An antibody approaching this site on the acyl-CoA thioesterase of Xanthobacter tagetidis faces a mixed surface of charged and greasy side chains. Burying greasy groups is generally favorable, but polar groups stripped of water need new partners. Every structure and binding effect described here is computed rather than measured.

Target sequence: MERAQDSAGAPEPGAPVSLDIKVRFSDLDASGHLNNANIVKYIEEARILYYKTVTGMAIPRDLDHWVLAEILVSYRAVGRFDDDIRITIKVPWIKRSSAGWAFTLTRLADGALIAEGSGVHVHVDQATGRGSAIPDRWRQAILDHEGIATGAPAG

Starting antibody Fv: VH: QVQLVQSGGEVKKPGASVKVSCKASGYTFTSYDLSWVRQAPGQGLEWMGWIAVNSGTKNYEQKFQGRVTMTTDTSTGTAYMELRSLTSDDTAVYYCAREKAIVFGPPQEDDEQVWGQGTTVTVSS VL: DIQLTQSPDSLAVSLGERATINCKSSQSFKYDSPLANDLAWYQQKPGQPPKLLIYWVSKRYSGVPDRFSGSGSGTDFTLTISSLQAEDVAVYYCQQEFQAPDTFGGGTKVDIK

A model of the two together, with the target as the first chain:
């Protein structure tokens, strides 16, 4: 996997977080196309980048607080060996213990939409494994970055 | 047998504070978030905030920022909501509620939202 | 914040007749995830806290009679009681949990005519 060579530095406030990944031979299925399962892995990498750059989470430690509850991927076009794919990810909504994710995967060479979709990530209390309120520091960072207006916590 | 039992009704003067208690039983207190909701006479329900019992994380509705404090005492299994600088507009029934902890599936009977019986707070001069 | 507007404020319905309650949100829910479209209906009888009837727009909670149904999408949601019973006299609230903070509709009082 290509590491954050193309994604260094904090994103501009309000800008979608993006990660560029080059499709490797090992990412292909038996038909020679980018494997649908690896598309899900690319989305996870983009989500990790979002956590690191927008919220300042300590990776991997803080990831234990989060579980994927749902992912919907619409596969629009095939990816091929050596394509450069841009994964763009944002958070359109946030609840007490969960946040919604939206993402697109585009081929840089021609702008083709490879895949798009959404998912739900749930904050859990490590001791119980049950959903619990997202800590204010992460909640506020996401709200500020995405431009979602709410009342400010008193702290 | 899950229960939330709230403190008794109170009459307060404008400018005073009120602290409502909510005693939990029949479940592991630290495993669930709690919320506070109020209902003024003849009005609908108004969400006030929530508290994550285990972490202490709190989120208050904007109109209550600076006037409300939500706390818990894990040794007694009791949650508290204190509302300061009371006005007649704060006359309401105040409820505590246990939030569901399974947030990505259908509600389960052992994880359903559970409400206290309500505490009437009357603010009059 | 998402505002929920219920209509009517009250209605009187004869026993065995249909009651229809509307809830309109200030924002459309754009995502096709049940976890994102968390619109619920509650029943509150006098002197009691609210009880859950419907979750995810249209799913009946355990133990809720078949006469209760929910429907809707986008900004417009409906609770229907197909054949009103005496025990259905209550105030009904819609609630959204799509975007924090949670918000409730203003309530609809249902009485027997």
């Amino acid at each position: 996997m290509e590491r954050a060579q193309d994604s260094a530095g904090a994103p501009e406030p309000g800008a979608p977080v993006s990660l560029d990944i080059k499709v490797r031979f090992s990412d292909l299925d038996a038909s020679g196309h980018l494997n649908n399962a690896n598309i899900v892995k690319y989305i996870e990498e983009a989500r990790i980048l979002y956590y690191k750059t927008v919220t300042g989470m300590a990776i991997p430690r803080d990831l234990d607080h989060w579980v994927l509850a749902e992912i919907l991927v619409s596969y629009r076009a095939v990816g091929r060996f050596d394509d450069d794919i841009r994964i763009t990810i944002k958070v359109p909504w946030i609840k007490r213990s969960s946040a919604g994710w939206a993402f697109t995967l585009t081929r840089l060479a021609d702008g083709a939409l490879i895949a798009e979709g959404s998912g739900v990530h749930v904050h859990v209390d490590q001791a119980t494994g049950r959903g619990s309120a997202i800590p204010d520091r992460w909640r506020q960072a996401i709200l500020d970055h995405e431009g979602i207006a709410t009342g400010a916590p008193a702290g | 047998q899950v229960q939330l039992v709230q403190s008794g009704g109170e009459v307060k003067k404008p400018g005073a504070s009120v602290k409502v208690s909510c005693k939990a039983s029949g479940y592991t207190f630290t495993s669930y978030d709690l919320s506070w909701v109020r209902q003024a006479p003849g009005q609908g329900l108004e969400w006030m905030g929530w508290i994550a019992v285990n972490s202490g994380t709190k989120n208050y509705e904007q109109k209550f920022q600076g006037r409300v404090t939500m706390t818990t005492d894990t040794s007694t299994g009791t949650a508290y909501m204190e509302l300061r600088s009371l006005t007649s507009d704060d006359t309401a029934v105040y409820y505590c509620a246990r939030e569901k902890a399974i947030v990505f599936g259908p509600p389960q009977e052992d994880d359903e939202q559970v409400w206290g019986q309500g505490t009437t707070v009357t603010v009059s001069s | 914040d998402i505002q929920l507007t219920q209509s009517p404020d009250s209605l009187a319905v004869s026993l065995g007749e249909r009651a229809t309650i509307n809830c309109k949100s200030s924002q459309s829910f754009k995502y096709d995830s049940p976890l994102a479209n968390d619109l619920a209906w509650y029943q509150q009888k006098p002197g009691q806290p609210p009880k859950l009837l419907i979750y995810w727009v249209s799913k009946r909670y355990s133990g809720v009679p078949d006469r209760f149904s929910g429907s809707g999408s986008g900004t417009d949601f409906t609770l229907t009681i197909s054949s009103l019973q005496a025990e259905d006299v209550a105030v009904y609230y819609c609630q959204q949990e799509f975007q924090a903070p949670d918000t409730f509709g203003g309530g609809t009082k249902v009485d027997i005519k």

Binder residues carry HC (heavy chain) or LC (light chain), and unlabelled residues are the target's. Numbering is sequential along each chain. Each step edits the reference, the best design so far. The first reference is the starting Fv, which has no reliable pose on the target.

## Step 1

Q: HC Val103 in CDR-H3 has no assignable contacts. Does the larger ring of HC V103F help?

A: The edit is predicted to be harmful. The pose stays uncertain, so contacts cannot explain why.

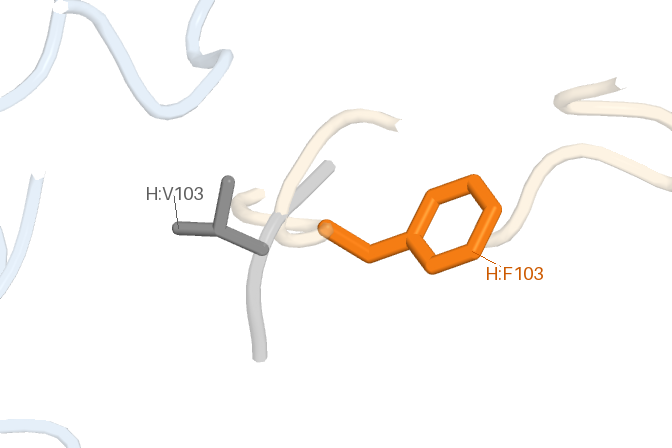
HC V103F, old binder overlaid on the new pose, with the old side chain gray, the new orange and no target residue (otherwise blue) in range. The close-ups each come from a single predicted structure, whose polar contacts are dashed; the description keeps to bonds found in a majority of the models.

## Step 2

Q: What about HC N54Y/A101S, at CDR-H2 and CDR-H3 positions that also lack known partners?

A: This variant is expected to be a weaker binder. It remains unplaced, and neither edit can be singled out.

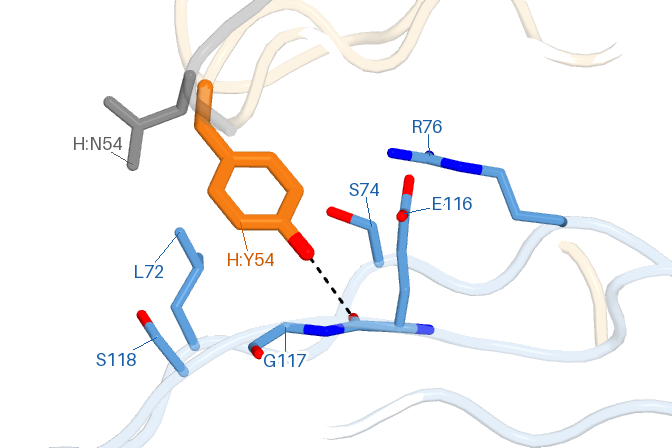
HC N54Y, old binder overlaid on the new pose, with Leu72, Arg76 and Glu116.

## Step 3

Q: HC D33N neutralizes a CDR-H1 aspartate with no established partner. What follows?

A: Neutralizing it is predicted to be harmful. The charge may matter, but no trustworthy pose shows how.

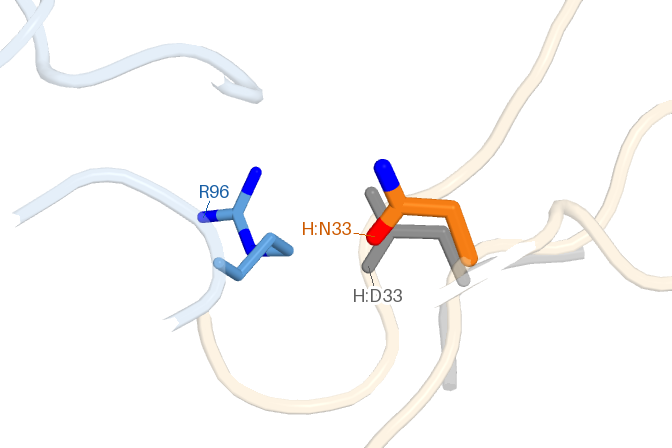
HC D33N, old binder overlaid on the new pose, with Arg96.

## Step 4

Q: HC E99D/LC A100W shortens a CDR-H3 acid and enlarges a CDR-L3 alanine, both without defined contacts. Is that progress?

A: No, a weaker binder is expected, again without a pose to interpret. The starting Fv remains the reference.

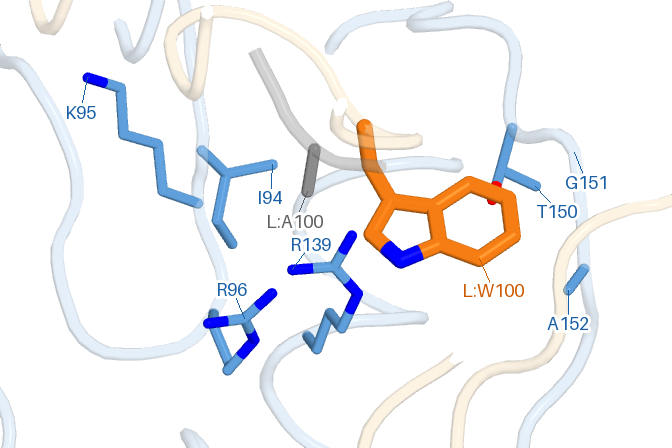
LC A100W with Ile94, Lys95 and Arg96.

## Step 5

Q: LC Pro101 in CDR-L3 has no defined contacts either. How does LC P101Y fare?

A: It is predicted to be helpful and enters the reference. The Fv now takes a credible pose, with the tyrosine just grazing Thr150 and Gly151. So light a touch explains little; removing proline may let the loop settle differently.

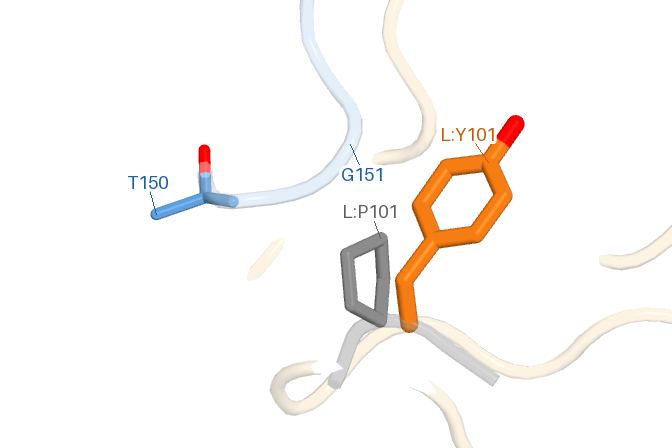
LC P101Y with Thr150 and Gly151.

## Step 6

Q: HC Thr30 brushes Asp125, and HC Ala101 rests against Arg130. Does HC T30R/A101W build on these contacts?

A: The pair is predicted to be very harmful. The pose becomes unreliable, perhaps because tryptophan crowds Arg130, though the added arginine could also be responsible.

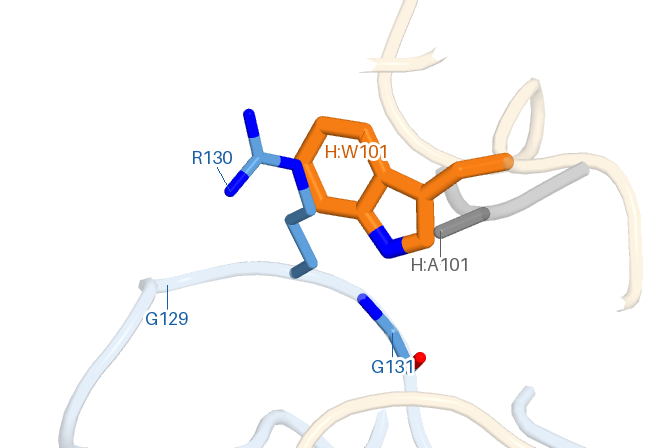
HC A101W with Gly129, Arg130 and Gly131.

## Step 7

Q: LC Phe29 in CDR-L1 lies against Trp93 and Lys95. LC Gln99 touches Trp93 and Ile148 and hydrogen-bonds to the Ile94 backbone. What does LC F29Y/Q99N do?

A: It is predicted to be harmless but no better, so the reference stands. Tyrosine keeps the packing and adds a hydrogen bond to Lys95, while asparagine retains only Ile148 and HC Ala101 loses Arg130. Gains and losses may cancel.

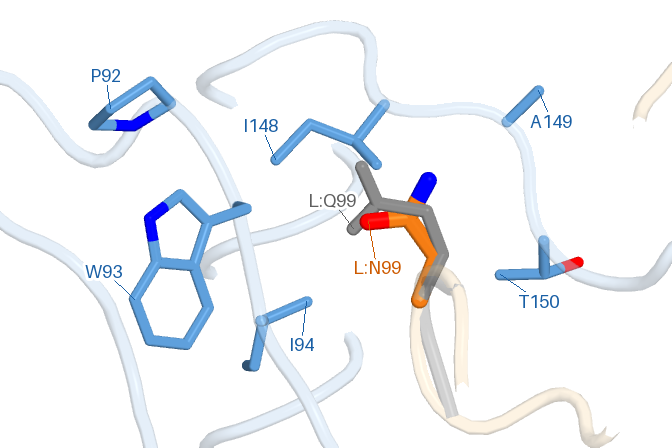
LC Q99N with Trp93, Ile94 and Ile148.

## Step 8

Q: HC Asp33 forms a salt bridge with Arg96. LC Glu97 hydrogen-bonds to the Arg96 backbone and, through its own backbone, to Lys95. How does HC D33E/LC E97H compare?

A: A much weaker binder is expected, with no dependable pose. Lengthening one acid or removing the other probably upsets the fit around these basic residues.

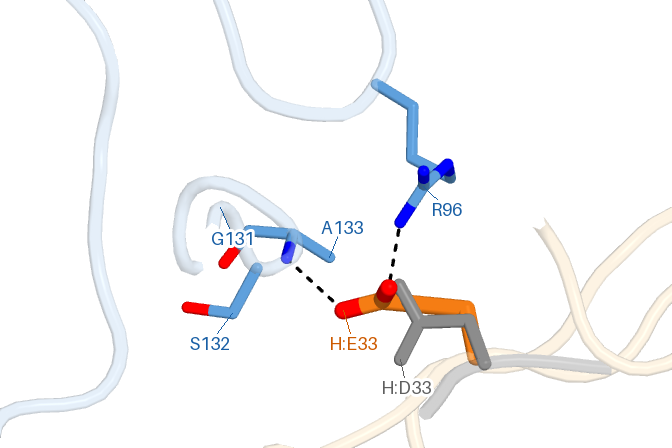
HC D33E with Arg96, Ser132 and Ala133.

## Step 9

Q: HC Ala52 only skims Ala133, as HC Asp110 does Arg130. Can the longer side chains of HC A52M/D110Q do more?

A: Together they are predicted to be harmful, and the placement turns uncertain. Extra bulk near Ala133 or lost charge near Arg130 could be the cause.

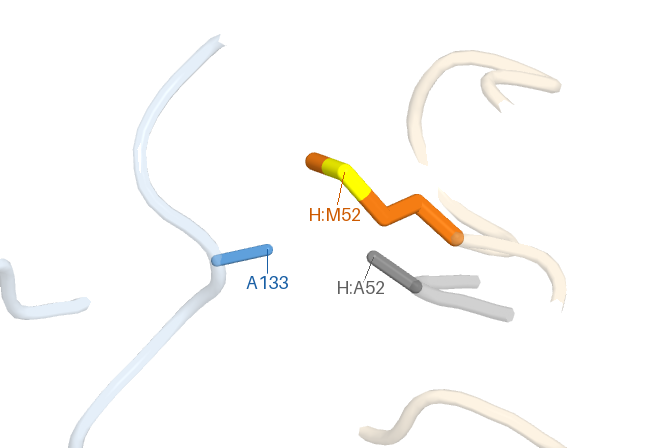
HC A52M with Ala133.

## Step 10

Q: What does LC F29Y do alone, where phenylalanine meets Trp93 and Lys95?

A: It is predicted to be harmless, without enough gain to be kept. The ring holds both neighbors, although LC Glu97 loses its backbone hydrogen bond to Lys95. Either aromatic seems to fit.

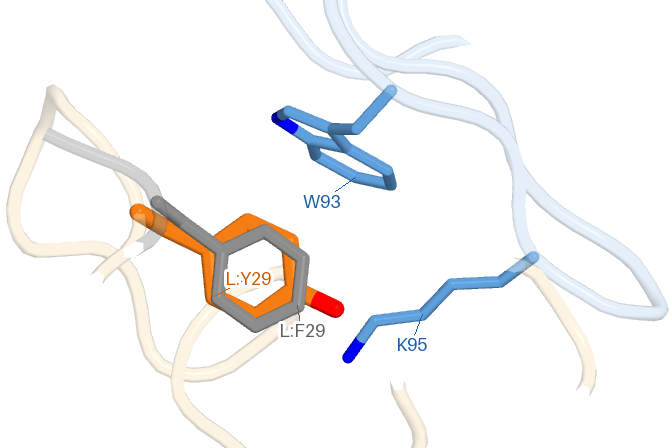
LC F29Y with Trp93 and Lys95.

## Step 11

Q: LC Glu97 and LC Gln99 hydrogen-bond to the target backbone at Arg96 and Ile94, respectively. What comes of LC E97Q/Q99L?

A: The result is expected to be a far weaker binder, and it cannot be placed reliably. Leucine's side chain cannot hydrogen-bond and glutamine lacks the charge, so either loss might matter.

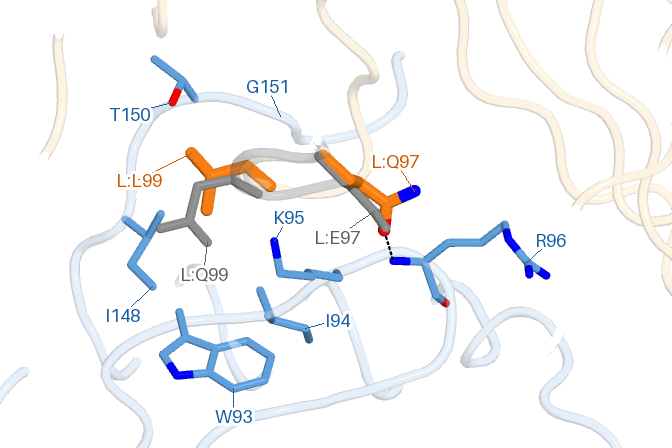
LC E97Q/Q99L with Trp93, Ile94, Lys95 and Arg96.

## Step 12

Q: LC Phe29 and LC Glu97 both lean on Lys95. Does branched hydrocarbon, through LC F29I/E97I, suit these positions?

A: This combination is predicted to be very harmful and leaves no clear pose. It removes both a ring beside Trp93 and an acid beside Lys95, and either may be needed.

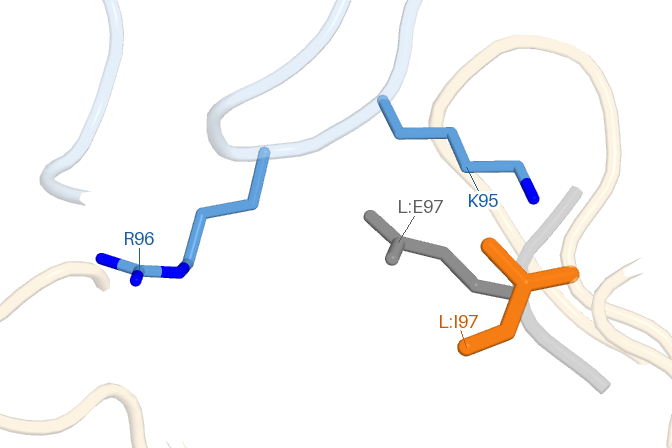
LC E97I with Lys95 and Arg96.

## Step 13

Q: HC Thr57 in CDR-H2 sits against Asp136, and LC Phe29 against Trp93 and Lys95. What happens with HC T57D/LC F29Y?

A: A stronger binder is expected, and both edits join the reference. Tyrosine keeps its neighbors, while aspartate adds a hydrogen bond to the Asp136 backbone. Since LC F29Y alone changes little, the gain probably depends on HC Asp57, whose new bond may outweigh the repulsion between two nearby acids.

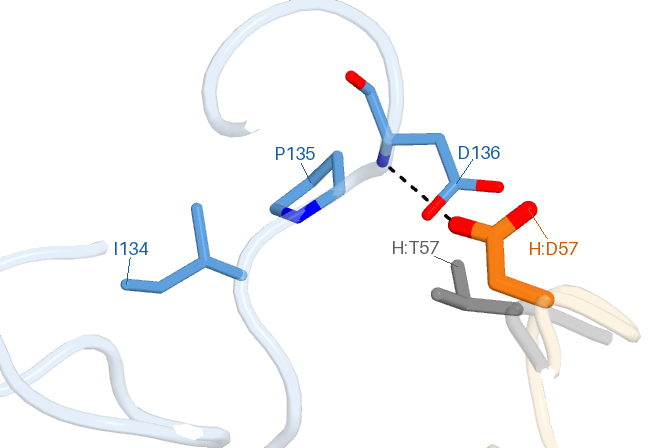
HC T57D with Ile134, Pro135 and Asp136.

## Step 14

Q: HC Asp57 contacts Asp136, while HC Phe104 covers Val67, Ala69, Val122 and Val124. Is HC D57S/F104L a good trade?

A: The trade is predicted to be harmful. Serine hydrogen-bonds to Asp136 without nestling against it, and leucine reaches only Val67 and Ala69. The lost packing plausibly costs more than relieving the repulsion gains.

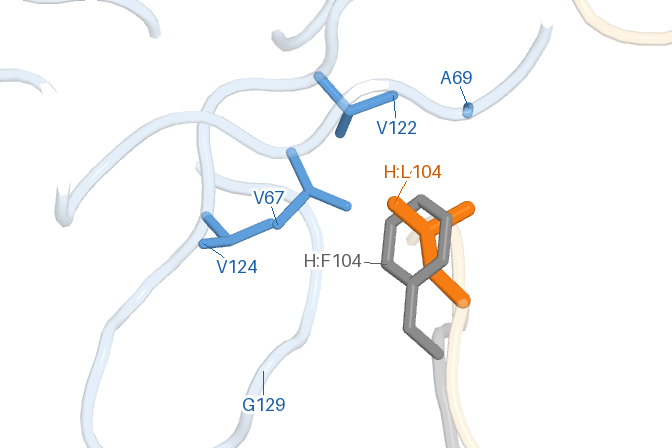
HC F104L with Val67, Ala69, Val122 and Val124.

## Step 15

Q: LC Tyr29 touches Trp93 and Lys95, and LC Asp38 forms a salt bridge with Lys95. What if ring and acid change places in LC Y29E/D38Y?

A: This is expected to be a much weaker binder. Neither new residue holds a steady contact. Elsewhere, HC Phe104 loses Val124, HC Asp110 its salt bridge to Arg130, and LC Tyr31 its contact with Ser118. The arrangement of ring and acid appears to matter.

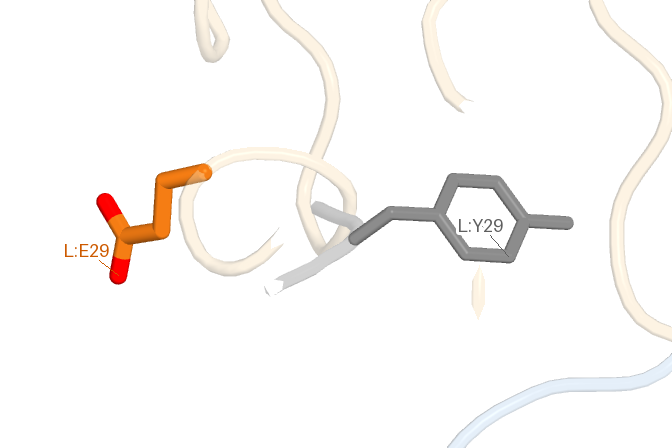
LC Y29E, old binder overlaid on the new pose.

## Step 16

Q: LC Glu97 lies against Lys95 and hydrogen-bonds to the Arg96 backbone. What does reversing its charge with LC E97R do?

A: The reversal is predicted to be very harmful, and the pose is no longer dependable. Repulsion from Lys95 and Arg96 is a likely reason. A need for acid here would also fit the histidine, glutamine and isoleucine variants, although each carries a second edit.

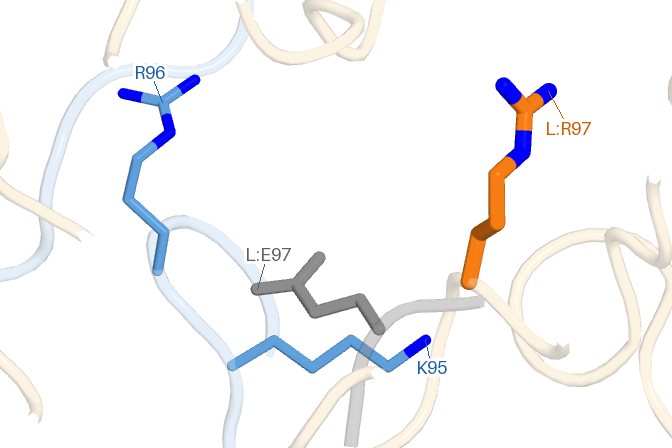
LC E97R with Lys95 and Arg96.

## Step 17

Q: HC Ala101 rests on Arg130. LC Leu35 touches Glu70 and Val120, and its backbone hydrogen-bonds to Lys95. How does HC A101P/LC L35M fare?

A: The pair is predicted to be helpful and is kept. Proline stays on Arg130. Methionine keeps Glu70 and Val120 and adds Ala69, though the backbone bond goes and LC Tyr29 loses Lys95. A stiffer CDR-H3 or broader methionine packing could explain the gain.

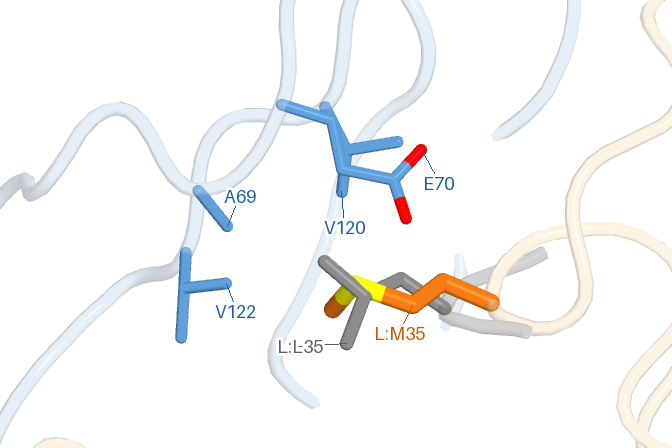
LC L35M with Ala69, Glu70 and Val120.

## The resulting design

The best design overall carries HC T57D/A101P and LC F29Y/L35M/P101Y. It has a confidently modelled interface and is expected to be a far stronger binder than the start.

Final sequence: VH: QVQLVQSGGEVKKPGASVKVSCKASGYTFTSYDLSWVRQAPGQGLEWMGWIAVNSGDKNYEQKFQGRVTMTTDTSTGTAYMELRSLTSDDTAVYYCAREKPIVFGPPQEDDEQVWGQGTTVTVSS VL: DIQLTQSPDSLAVSLGERATINCKSSQSYKYDSPMANDLAWYQQKPGQPPKLLIYWVSKRYSGVPDRFSGSGSGTDFTLTISSLQAEDVAVYYCQQEFQAYDTFGGGTKVDIK

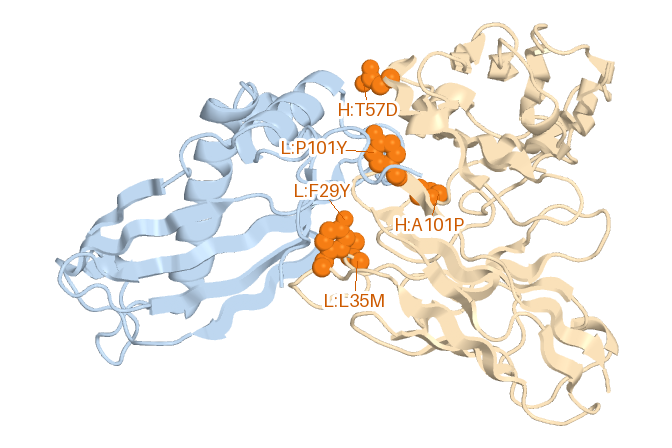
The final complex, with the target pale blue, the binder pale orange and side chains that differ from the start as orange spheres.

## What this target wants

The predictions favor acids facing the target's basic residues: LC Asp38 and LC Glu97 at Lys95, HC Asp33 at Arg96, and HC Asp110 and HC Asp111 at Arg130. They also favor hydrogen bonds to the target backbone, such as LC Gln99 to Ile94 and HC Asp57 to Asp136.

For packing, the models favor an aromatic at LC position 29 against Trp93, the broad ring of HC Phe104 over Val67, Ala69 and Val122, and a flexible hydrophobic side chain at LC position 35 against Val120. They prefer tyrosine to proline at LC position 101, and a compact residue at HC position 101.

The predictions argue against replacing LC Glu97 or neutralizing HC Asp33. Less certainly, because the evidence comes from paired edits, they also discourage adding bulk beside Arg130, shrinking HC Phe104, or exchanging the ring and acid around Lys95.